Designing a nanobody against a tick Metastriate protein

A loop tryptophan, with a glutamate beside it, marks this site on a 28 kDa Metastriate family member from Rhipicephalus zambeziensis. All structures and binding outcomes here come from computer prediction, not experiment.

Target: MNPVNLLVLTLYLATSIVSISTQKHEKGPWLRVGDGVTVHANVVFDSTVKNDKTKRQPTAKNFRRLFQGVQRYFHTEKVFVKFVVKSAEKKDALAVKGKWESVNASATLEKVIKYAEEQQPSNDTITYFFTETPLLERSKGSDLAGSELYFKATFNTFCNKTPSAAVVRYYSLESSEGTVAATAWTFGEKKHKNFNLRDYWRMNAKFSHCPRNTR

Starting nanobody: DVQLVESGGGSVQAGGSLRLSCAASGKTLSEYKMGWFRQAPGKEREGVAAGSSGSTKRYYADSVKGRFTVSLDNAENTVYLQMNSLKPEDTALYYCAALGLGRYFVFIPSNVKYWGQGTQVTVSS

Computed backbone of the complex, before any changes:
Amino acid sequence: MNPVNLLVLTLYLATSIVSISTQKHEKGPWLRVGDGVTVHANVVFDSTVKNDKTKRQPTAKNFRRLFQGVQRYFHTEKVFVKFVVKSAEKKDALAVKGKWESVNASATLEKVIKYAEEQQPSNDTITYFFTETPLLERSKGSDLAGSELYFKATFNTFCNKTPSAAVVRYYSLESSEGTVAATAWTFGEKKHKNFNLRDYWRMNAKFSHCPRNTR
Amino acid sequence: DVQLVESGGGSVQAGGSLRLSCAASGKTLSEYKMGWFRQAPGKEREGVAAGSSGSTKRYYADSVKGRFTVSLDNAENTVYLQMNSLKPEDTALYYCAALGLGRYFVFIPSNVKYWGQGTQVTVSS
Repeated sequence: MNPVNLLVLTLYLATSIVSISTQKHEKGPWLRVGDGVTVHANVVFDSTVKNDKTKRQPTAKNFRRLFQGVQRYFHTEKVFVKFVVKSAEKKDALAVKGKWESVNASATLEKVIKYAEEQQPSNDTITYFFTETPLLERSKGSDLAGSELYFKATFNTFCNKTPSAAVVRYYSLESSEGTVAATAWTFGEKKHKNFNLRDYWRMNAKFSHCPRNTR
Repeated sequence: DVQLVESGGGSVQAGGSLRLSCAASGKTLSEYKMGWFRQAPGKEREGVAAGSSGSTKRYYADSVKGRFTVSLDNAENTVYLQMNSLKPEDTALYYCAALGLGRYFVFIPSNVKYWGQGTQVTVSS
């Protein structure tokens, strides 16, 4: 047996073993991370949120366009969840006024959680409250030294017993980054891009608790 | 560069009044939101009052609302803080501040572009 043929055979076997092991680990009962998982979005927003083109109150159809952008972003990051917008309603009362011209992020999230609980959502539902008003997170020790946020959401609550809720700074129907970050937060991920193998394994474990859409 | 120079600080008995002034350079009042922060010993710097020359709206911390009045004089390029019914809790170093223009007023230290050097206000019992 010449040395070249032995090297090629050895490399083929080693490549096959790695591919089989990688395939079994990555492909458990699902072909891709998030495959067969649907995020059901209940959308609420305050009066500051307008369709940036028409200047009118956005409809559920308008938010479906936003969530199509969110879905494409997750698919680009190899998280193959689908998004369905279930409703879109104006709920000014959920916004808790913060200092200055702001919304109190924590207090507003508490109200959105309570609102979500009253709707008795499925565990794969996320309630999103959108506002164009800047979000402030109160600082420890001082209400007036807070930080500005793009979102605040329930951590690691997706497909668990605790309702998933988010408060998201709204810019336009084409701007999806805040919604993506908030959604990833509910998946238990403190980032929304450049996922590593541990991130994918963690999300896959979380998604195993989700209802599956067979059709 | 923006230059902000505060004046009018001093000592006063509780219940008294003081008027702080902030002289600003150039076109600062037309290009920036303006206001006042304060810092008591051992505390974080906090926003007190703010406004802009492009709006009649003025914003106040809850602790000073009804007692303090912020005003802007474009002709003199000067911001004022009228402080009435002063309390010992108002004792602090008071800073004039300039923020960039934007749609919403969020007057927090991380949003400040330019600071004055501060003027001391001391309110005795």

Numbering runs sequentially along each chain, without an antibody scheme. Every change is in the binder, and each variant is compared with the baseline, the best design so far.

1. Problem: In CDR3, R103 forms a salt bridge with target E132, Y104 contacts target E101 and E132 through P134, and I108 touches target L136. Should R to K at position 103, Y to N at 104 and I to P at 108 be considered a predicted gain-of-binding variant? Solution: No, it loses heavily, and no reliable complex emerges. Lost aromatic surface or a proline-constrained loop could be responsible.

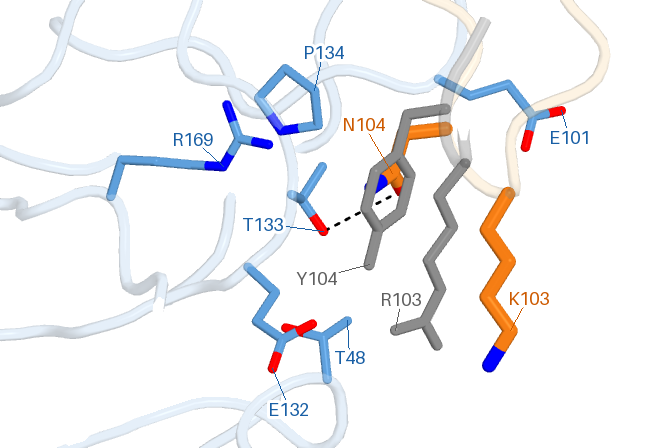
Y to N at 104 and R to K at 103 near target E101, E132 and P134, with old side chains gray, new ones orange and target residues blue. Dashes in these pictures mark polar contacts in a single prediction; the text counts only contacts that most of the models share.

2. Problem: Binder F105 rests against target E101 and hydrogen-bonds to it through the backbone. Does F to K at position 105 make a better predicted binder? Solution: No, a far worse one, with uncertain placement. Lysine might seem to suit a glutamate, but this position may need a nonpolar side chain.

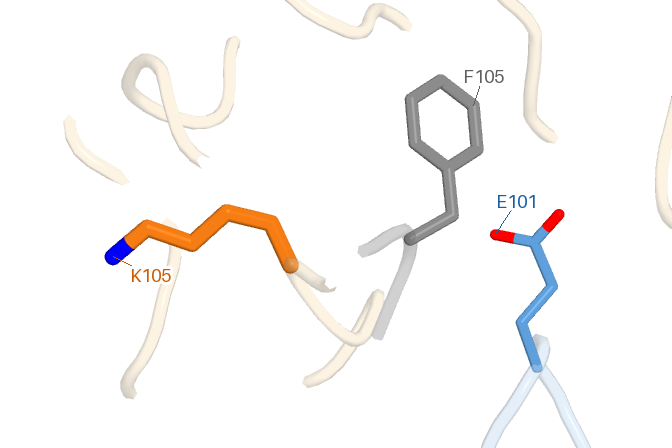
F to K at 105, with target E101.

3. Problem: Y59 in CDR2 touches target W100 and E101, F107 holds target W100, and I108 meets target L136. Do Y to K at position 59, F to N at 107 and I to F at 108 make the modelled binder stickier? Solution: No, less sticky, and its position is unresolved. Removing aromatic cover from the tryptophan is a plausible but unisolated cause.

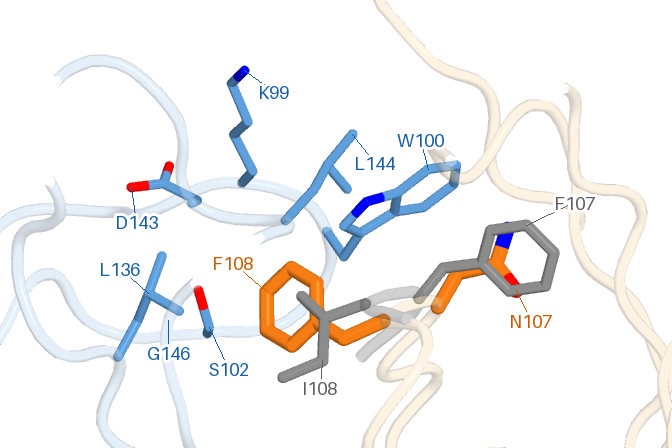
I to F at 108 and F to N at 107, with target W100, L136 and L144.

4. Problem: A50 in CDR2 only grazes target W100. What happens to predicted binding with A to F at position 50? Solution: It improves, and this becomes the baseline. F50 lies against the tryptophan, probably adding useful nonpolar contact in this setting, although binder Y104 stops touching target E101.

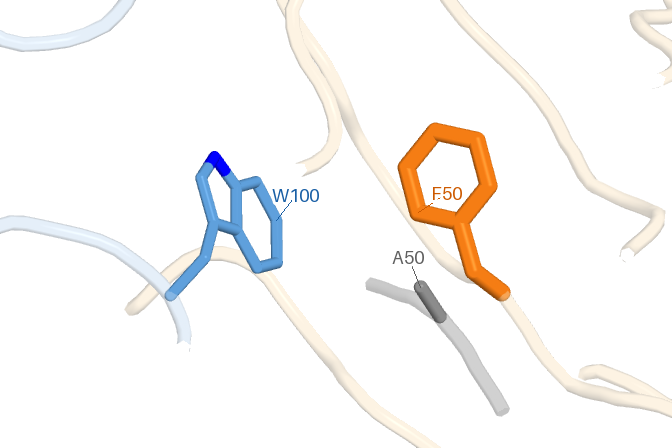
A to F at 50, with target W100.

5. Problem: In CDR3, F107 meets target W100 through its side chain and a backbone hydrogen bond, while N111 hydrogen-bonds to target E148. Say whether F to L at position 107 with N to R at 111 raises predicted binding. Solution: It does, and both carry forward. Leucine keeps the W100 contacts, and binder Y104 regains target E101. R111 forms a salt bridge with E148, which may outweigh its closeness to the positive target R169, though neither change is tested alone.

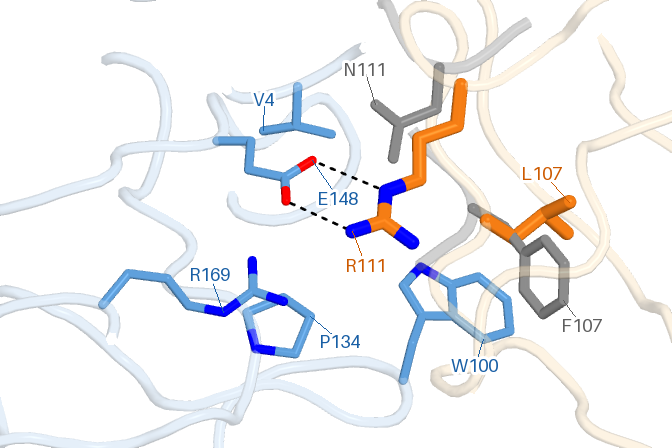
N to R at 111 and F to L at 107, with target W100, E148 and R169.

6. Problem: T56 in CDR2 has no lasting target contact, and F105 adjoins target E101. Should T to D at position 56 with F to V at 105 count as a predicted gain of binding? Solution: No, binding is about neutral, so the baseline stands. D56 finds no partner and V105 preserves the E101 contacts, while binder F50 leaves target W100.

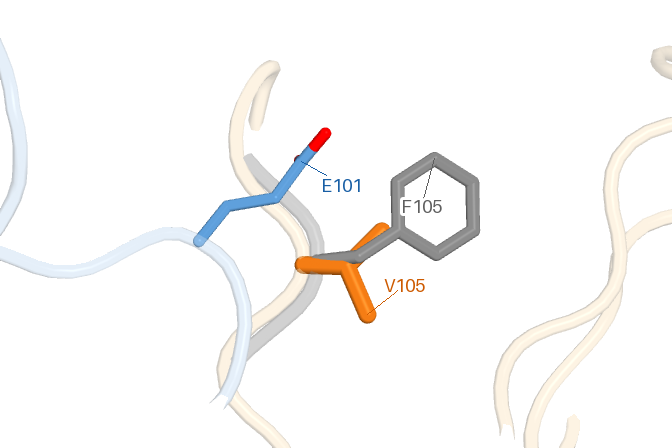
F to V at 105, with target E101.

7. Problem: Binder F50 touches target W100, and R103 pairs with target E132. Do F to A at position 50 and R to E at 103 make a better predicted binder? Solution: No, a much worse one, without a dependable arrangement. Repulsion between E103 and target E132 is a likely contributor, though the ring at 50 goes too.

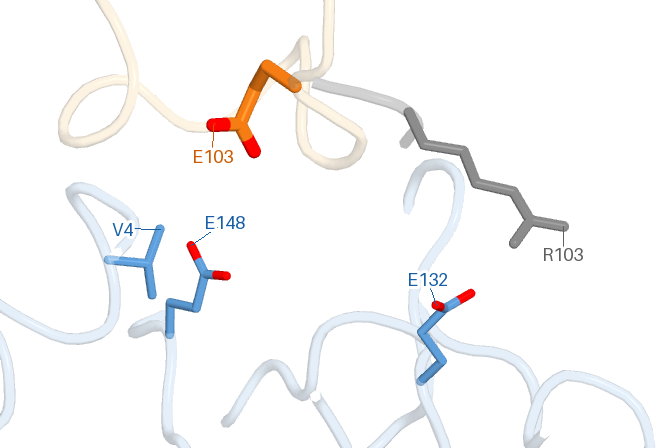
R to E at 103, overlaid on the baseline's pose, with target E132 and E148.

8. Problem: In CDR3, V106 sits against target P134 and L136, while K113 makes no regular contact. Do V to I at position 106 and K to P at 113 make the modelled binder stickier? Solution: No, far less sticky, and it cannot be placed reliably. Isoleucine may crowd a snug spot, or proline may distort the loop's base.

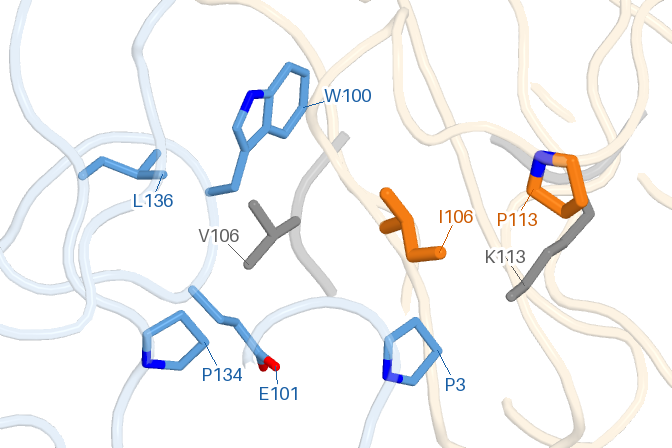
V to I at 106 and K to P at 113, overlaid on the baseline's pose, with target P134 and L136.

9. Problem: Binder F105 still lies against target E101. What happens to predicted binding with F to V at position 105 alone? Solution: It is roughly unchanged, and the baseline stays. The E101 contacts persist, while binder F50 again loses target W100. Backbone hydrogen bonding here evidently needs no ring.

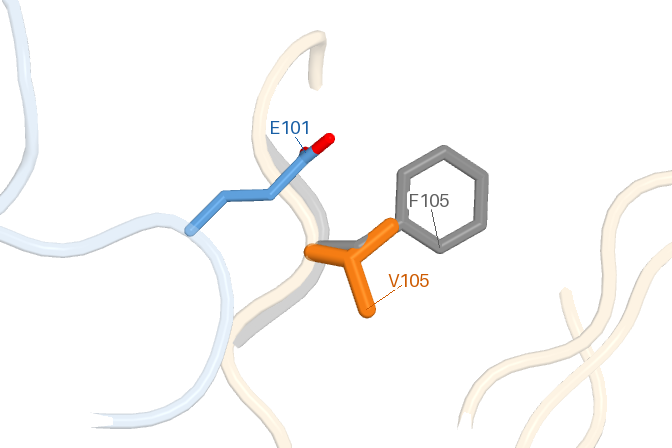
F to V at 105, beside target E101.

10. Problem: Binder F50 contacts target W100, F105 contacts target E101, and K113 has no steady partner. Say whether F to A at position 50, F to V at 105 and K to D at 113 together raise predicted binding. Solution: They do, giving a new baseline. V105 keeps only its backbone hydrogen bonding, and framework A61 now touches target W100. Neither A50 nor D113 holds the target, so the contacts leave the gain largely unexplained.

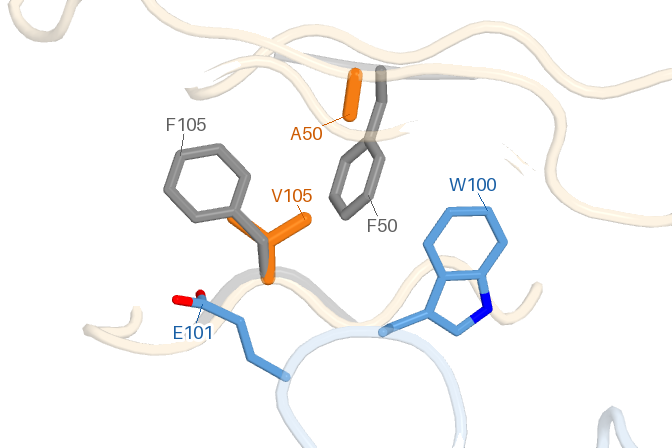
F to V at 105 and F to A at 50, with target W100 and E101.

11. Problem: Binder Y104 spans target E101, E132, T133 and P134, hydrogen-bonding to E132. Is Y to N at position 104 a predicted gain-of-binding variant? Solution: No, it loses binding. N104 retains E101 and P134 but misses E132 and T133, even as binder R111 gains P134. Asparagine seems too short to replace tyrosine's ring and hydroxyl.

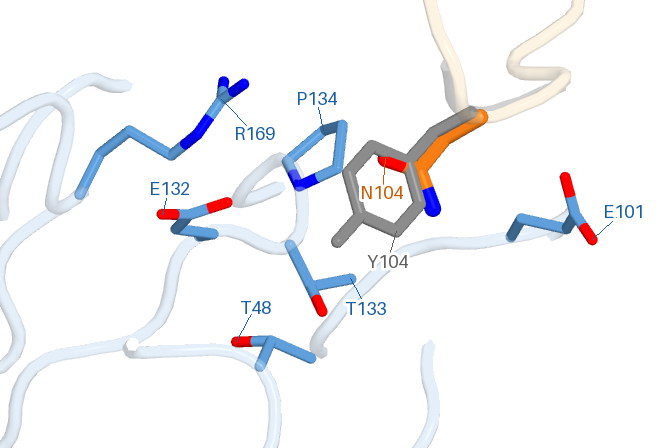
Y to N at 104, with target E101, E132, T133 and P134.

12. Problem: Binder V105 hydrogen-bonds to target E101, and R111 pairs with target E148. Do V to I at position 105 and R to S at 111 make a better predicted binder? Solution: No, a worse one. I105 rests against E101, but S111 loses the salt bridge, a probable cost. Binder A61 slips from target W100, L107 loses its hydrogen bond there, and D62 gains a backbone hydrogen bond with target D143 while nearing its like charge.

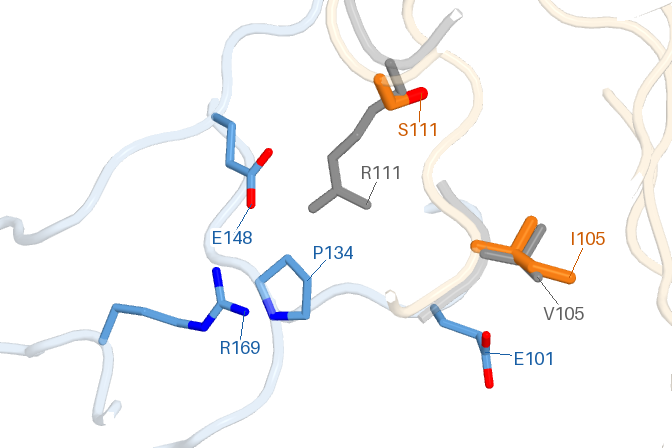
V to I at 105 and R to S at 111, with target E101, E148 and R169.

13. Problem: Binder V105 holds target E101 through its backbone. Does V to Y at position 105 make the modelled binder stickier? Solution: No, less sticky. The hydrogen bonding survives and the ring adds no contact, so the contacts do not explain the decline.

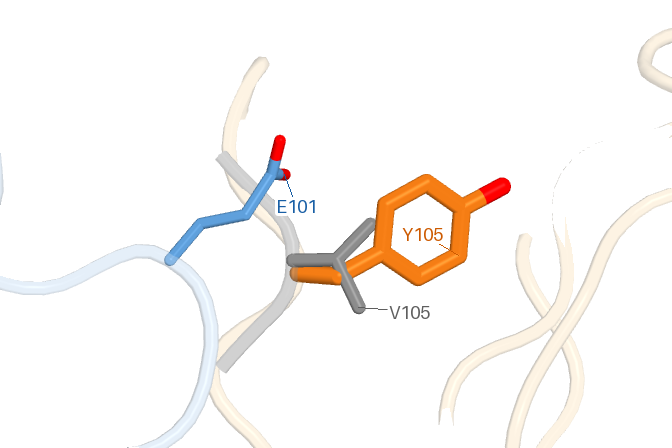
V to Y at 105, with target E101.

14. Problem: Binder R111 forms a salt bridge with target E148, near target R169. What happens to predicted binding with R to I at position 111? Solution: It gets much weaker, and the complex becomes uncertain. Isoleucine offers the glutamate neither charge nor hydrogen bonding, which apparently outweighs any relief from repulsion by R169.

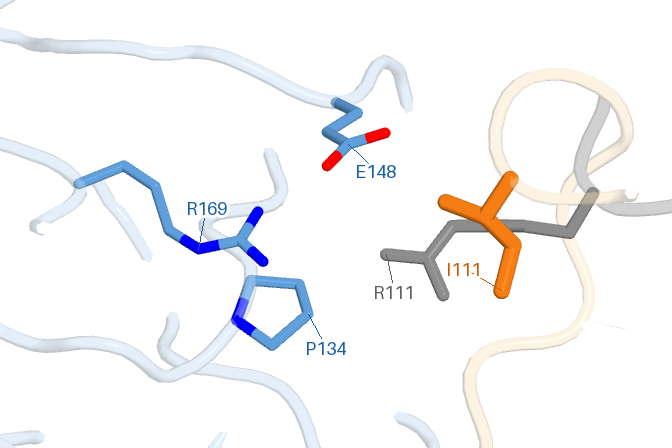
R to I at 111, with target P134, E148 and R169.

15. Problem: In CDR3, R103 pairs with target E132, V105 bonds to target E101, and S110 has no consistent contact. Say whether R to T at position 103, V to Y at 105 and S to G at 110 raise predicted binding. Solution: They don't; they lower it sharply, leaving no trustworthy placement. Y105 is already unfavorable alone, and losing the salt bridge or loosening the loop may compound that.

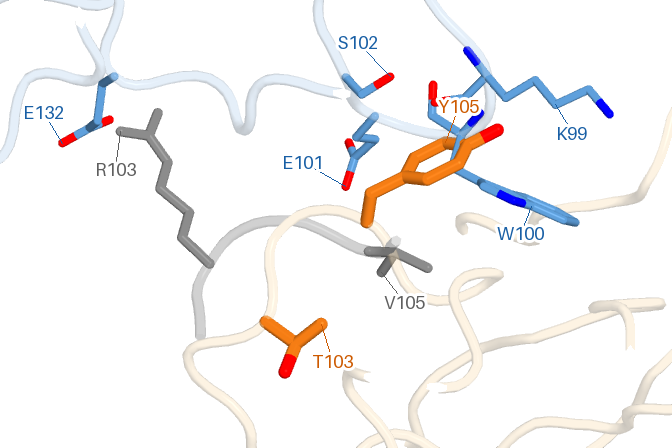
V to Y at 105 and R to T at 103, overlaid on the baseline's pose, with target E101 and E132.

16. Problem: Binder Y104 covers target E101 and E132 through P134, and R111 engages target E148. Should Y to R at position 104 with R to S at 111 count as a predicted gain of binding? Solution: No, it is a large loss, with no settled arrangement. Despite the nearby glutamates, arginine may replace the ring poorly, and serine cannot form a salt bridge.

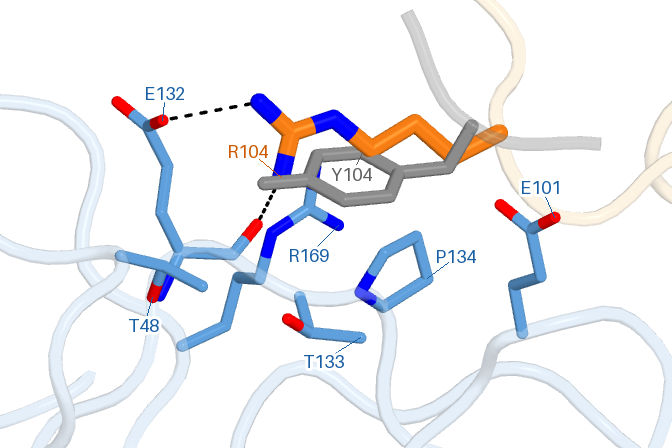
Y to R at 104, with target E101, E132 and P134.

17. Problem: Binder L107 touches and hydrogen-bonds to target W100, and R111 pairs with target E148. Do L to P at position 107 and R to S at 111 make a better predicted binder? Solution: No, a far worse one, whose placement is doubtful. Proline lacks a backbone NH and may reshape the loop, adding to the loss of arginine's charge.

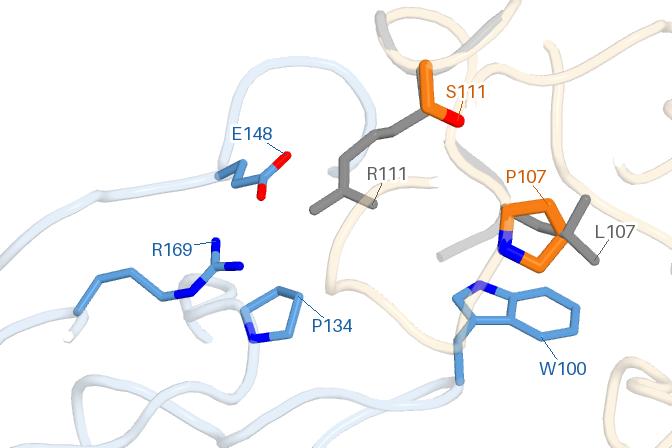
R to S at 111 and L to P at 107, overlaid on the baseline's pose, with target W100 and E148.

The best design is variant 10, with a confidently modelled interface and far better predicted binding than the start. It carries F to V at 105, F to L at 107, N to R at 111 and K to D at 113, with alanine restored at 50.

Final nanobody: DVQLVESGGGSVQAGGSLRLSCAASGKTLSEYKMGWFRQAPGKEREGVAAGSSGSTKRYYADSVKGRFTVSLDNAENTVYLQMNSLKPEDTALYYCAALGLGRYVVLIPSRVDYWGQGTQVTVSS

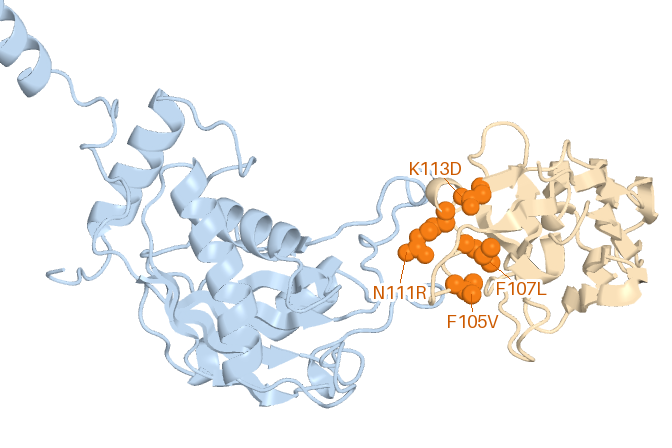
The final complex, with the target pale blue, the binder pale orange and side chains that differ from the start as orange spheres.

The predictions favor a CDR3 that combines nonpolar contact with well-placed positive charge. Binder R103 and R111 pair with target E132 and E148, while Y104 supplies a ring and hydroxyl across target E132 through P134. Binder V106 covers target P134 and L136, and Y59, A61 and L107 meet target W100. Position 105 bonds to target E101 through its backbone and accepts valine or phenylalanine. The evidence for keeping 59, 103 and 106 comes only from contacts and combined changes.

Single changes argue against lysine or tyrosine at binder position 105, asparagine at 104 and isoleucine at 111. More tentatively, the predictions disfavor replacing either salt-bridging arginine or putting proline into CDR3.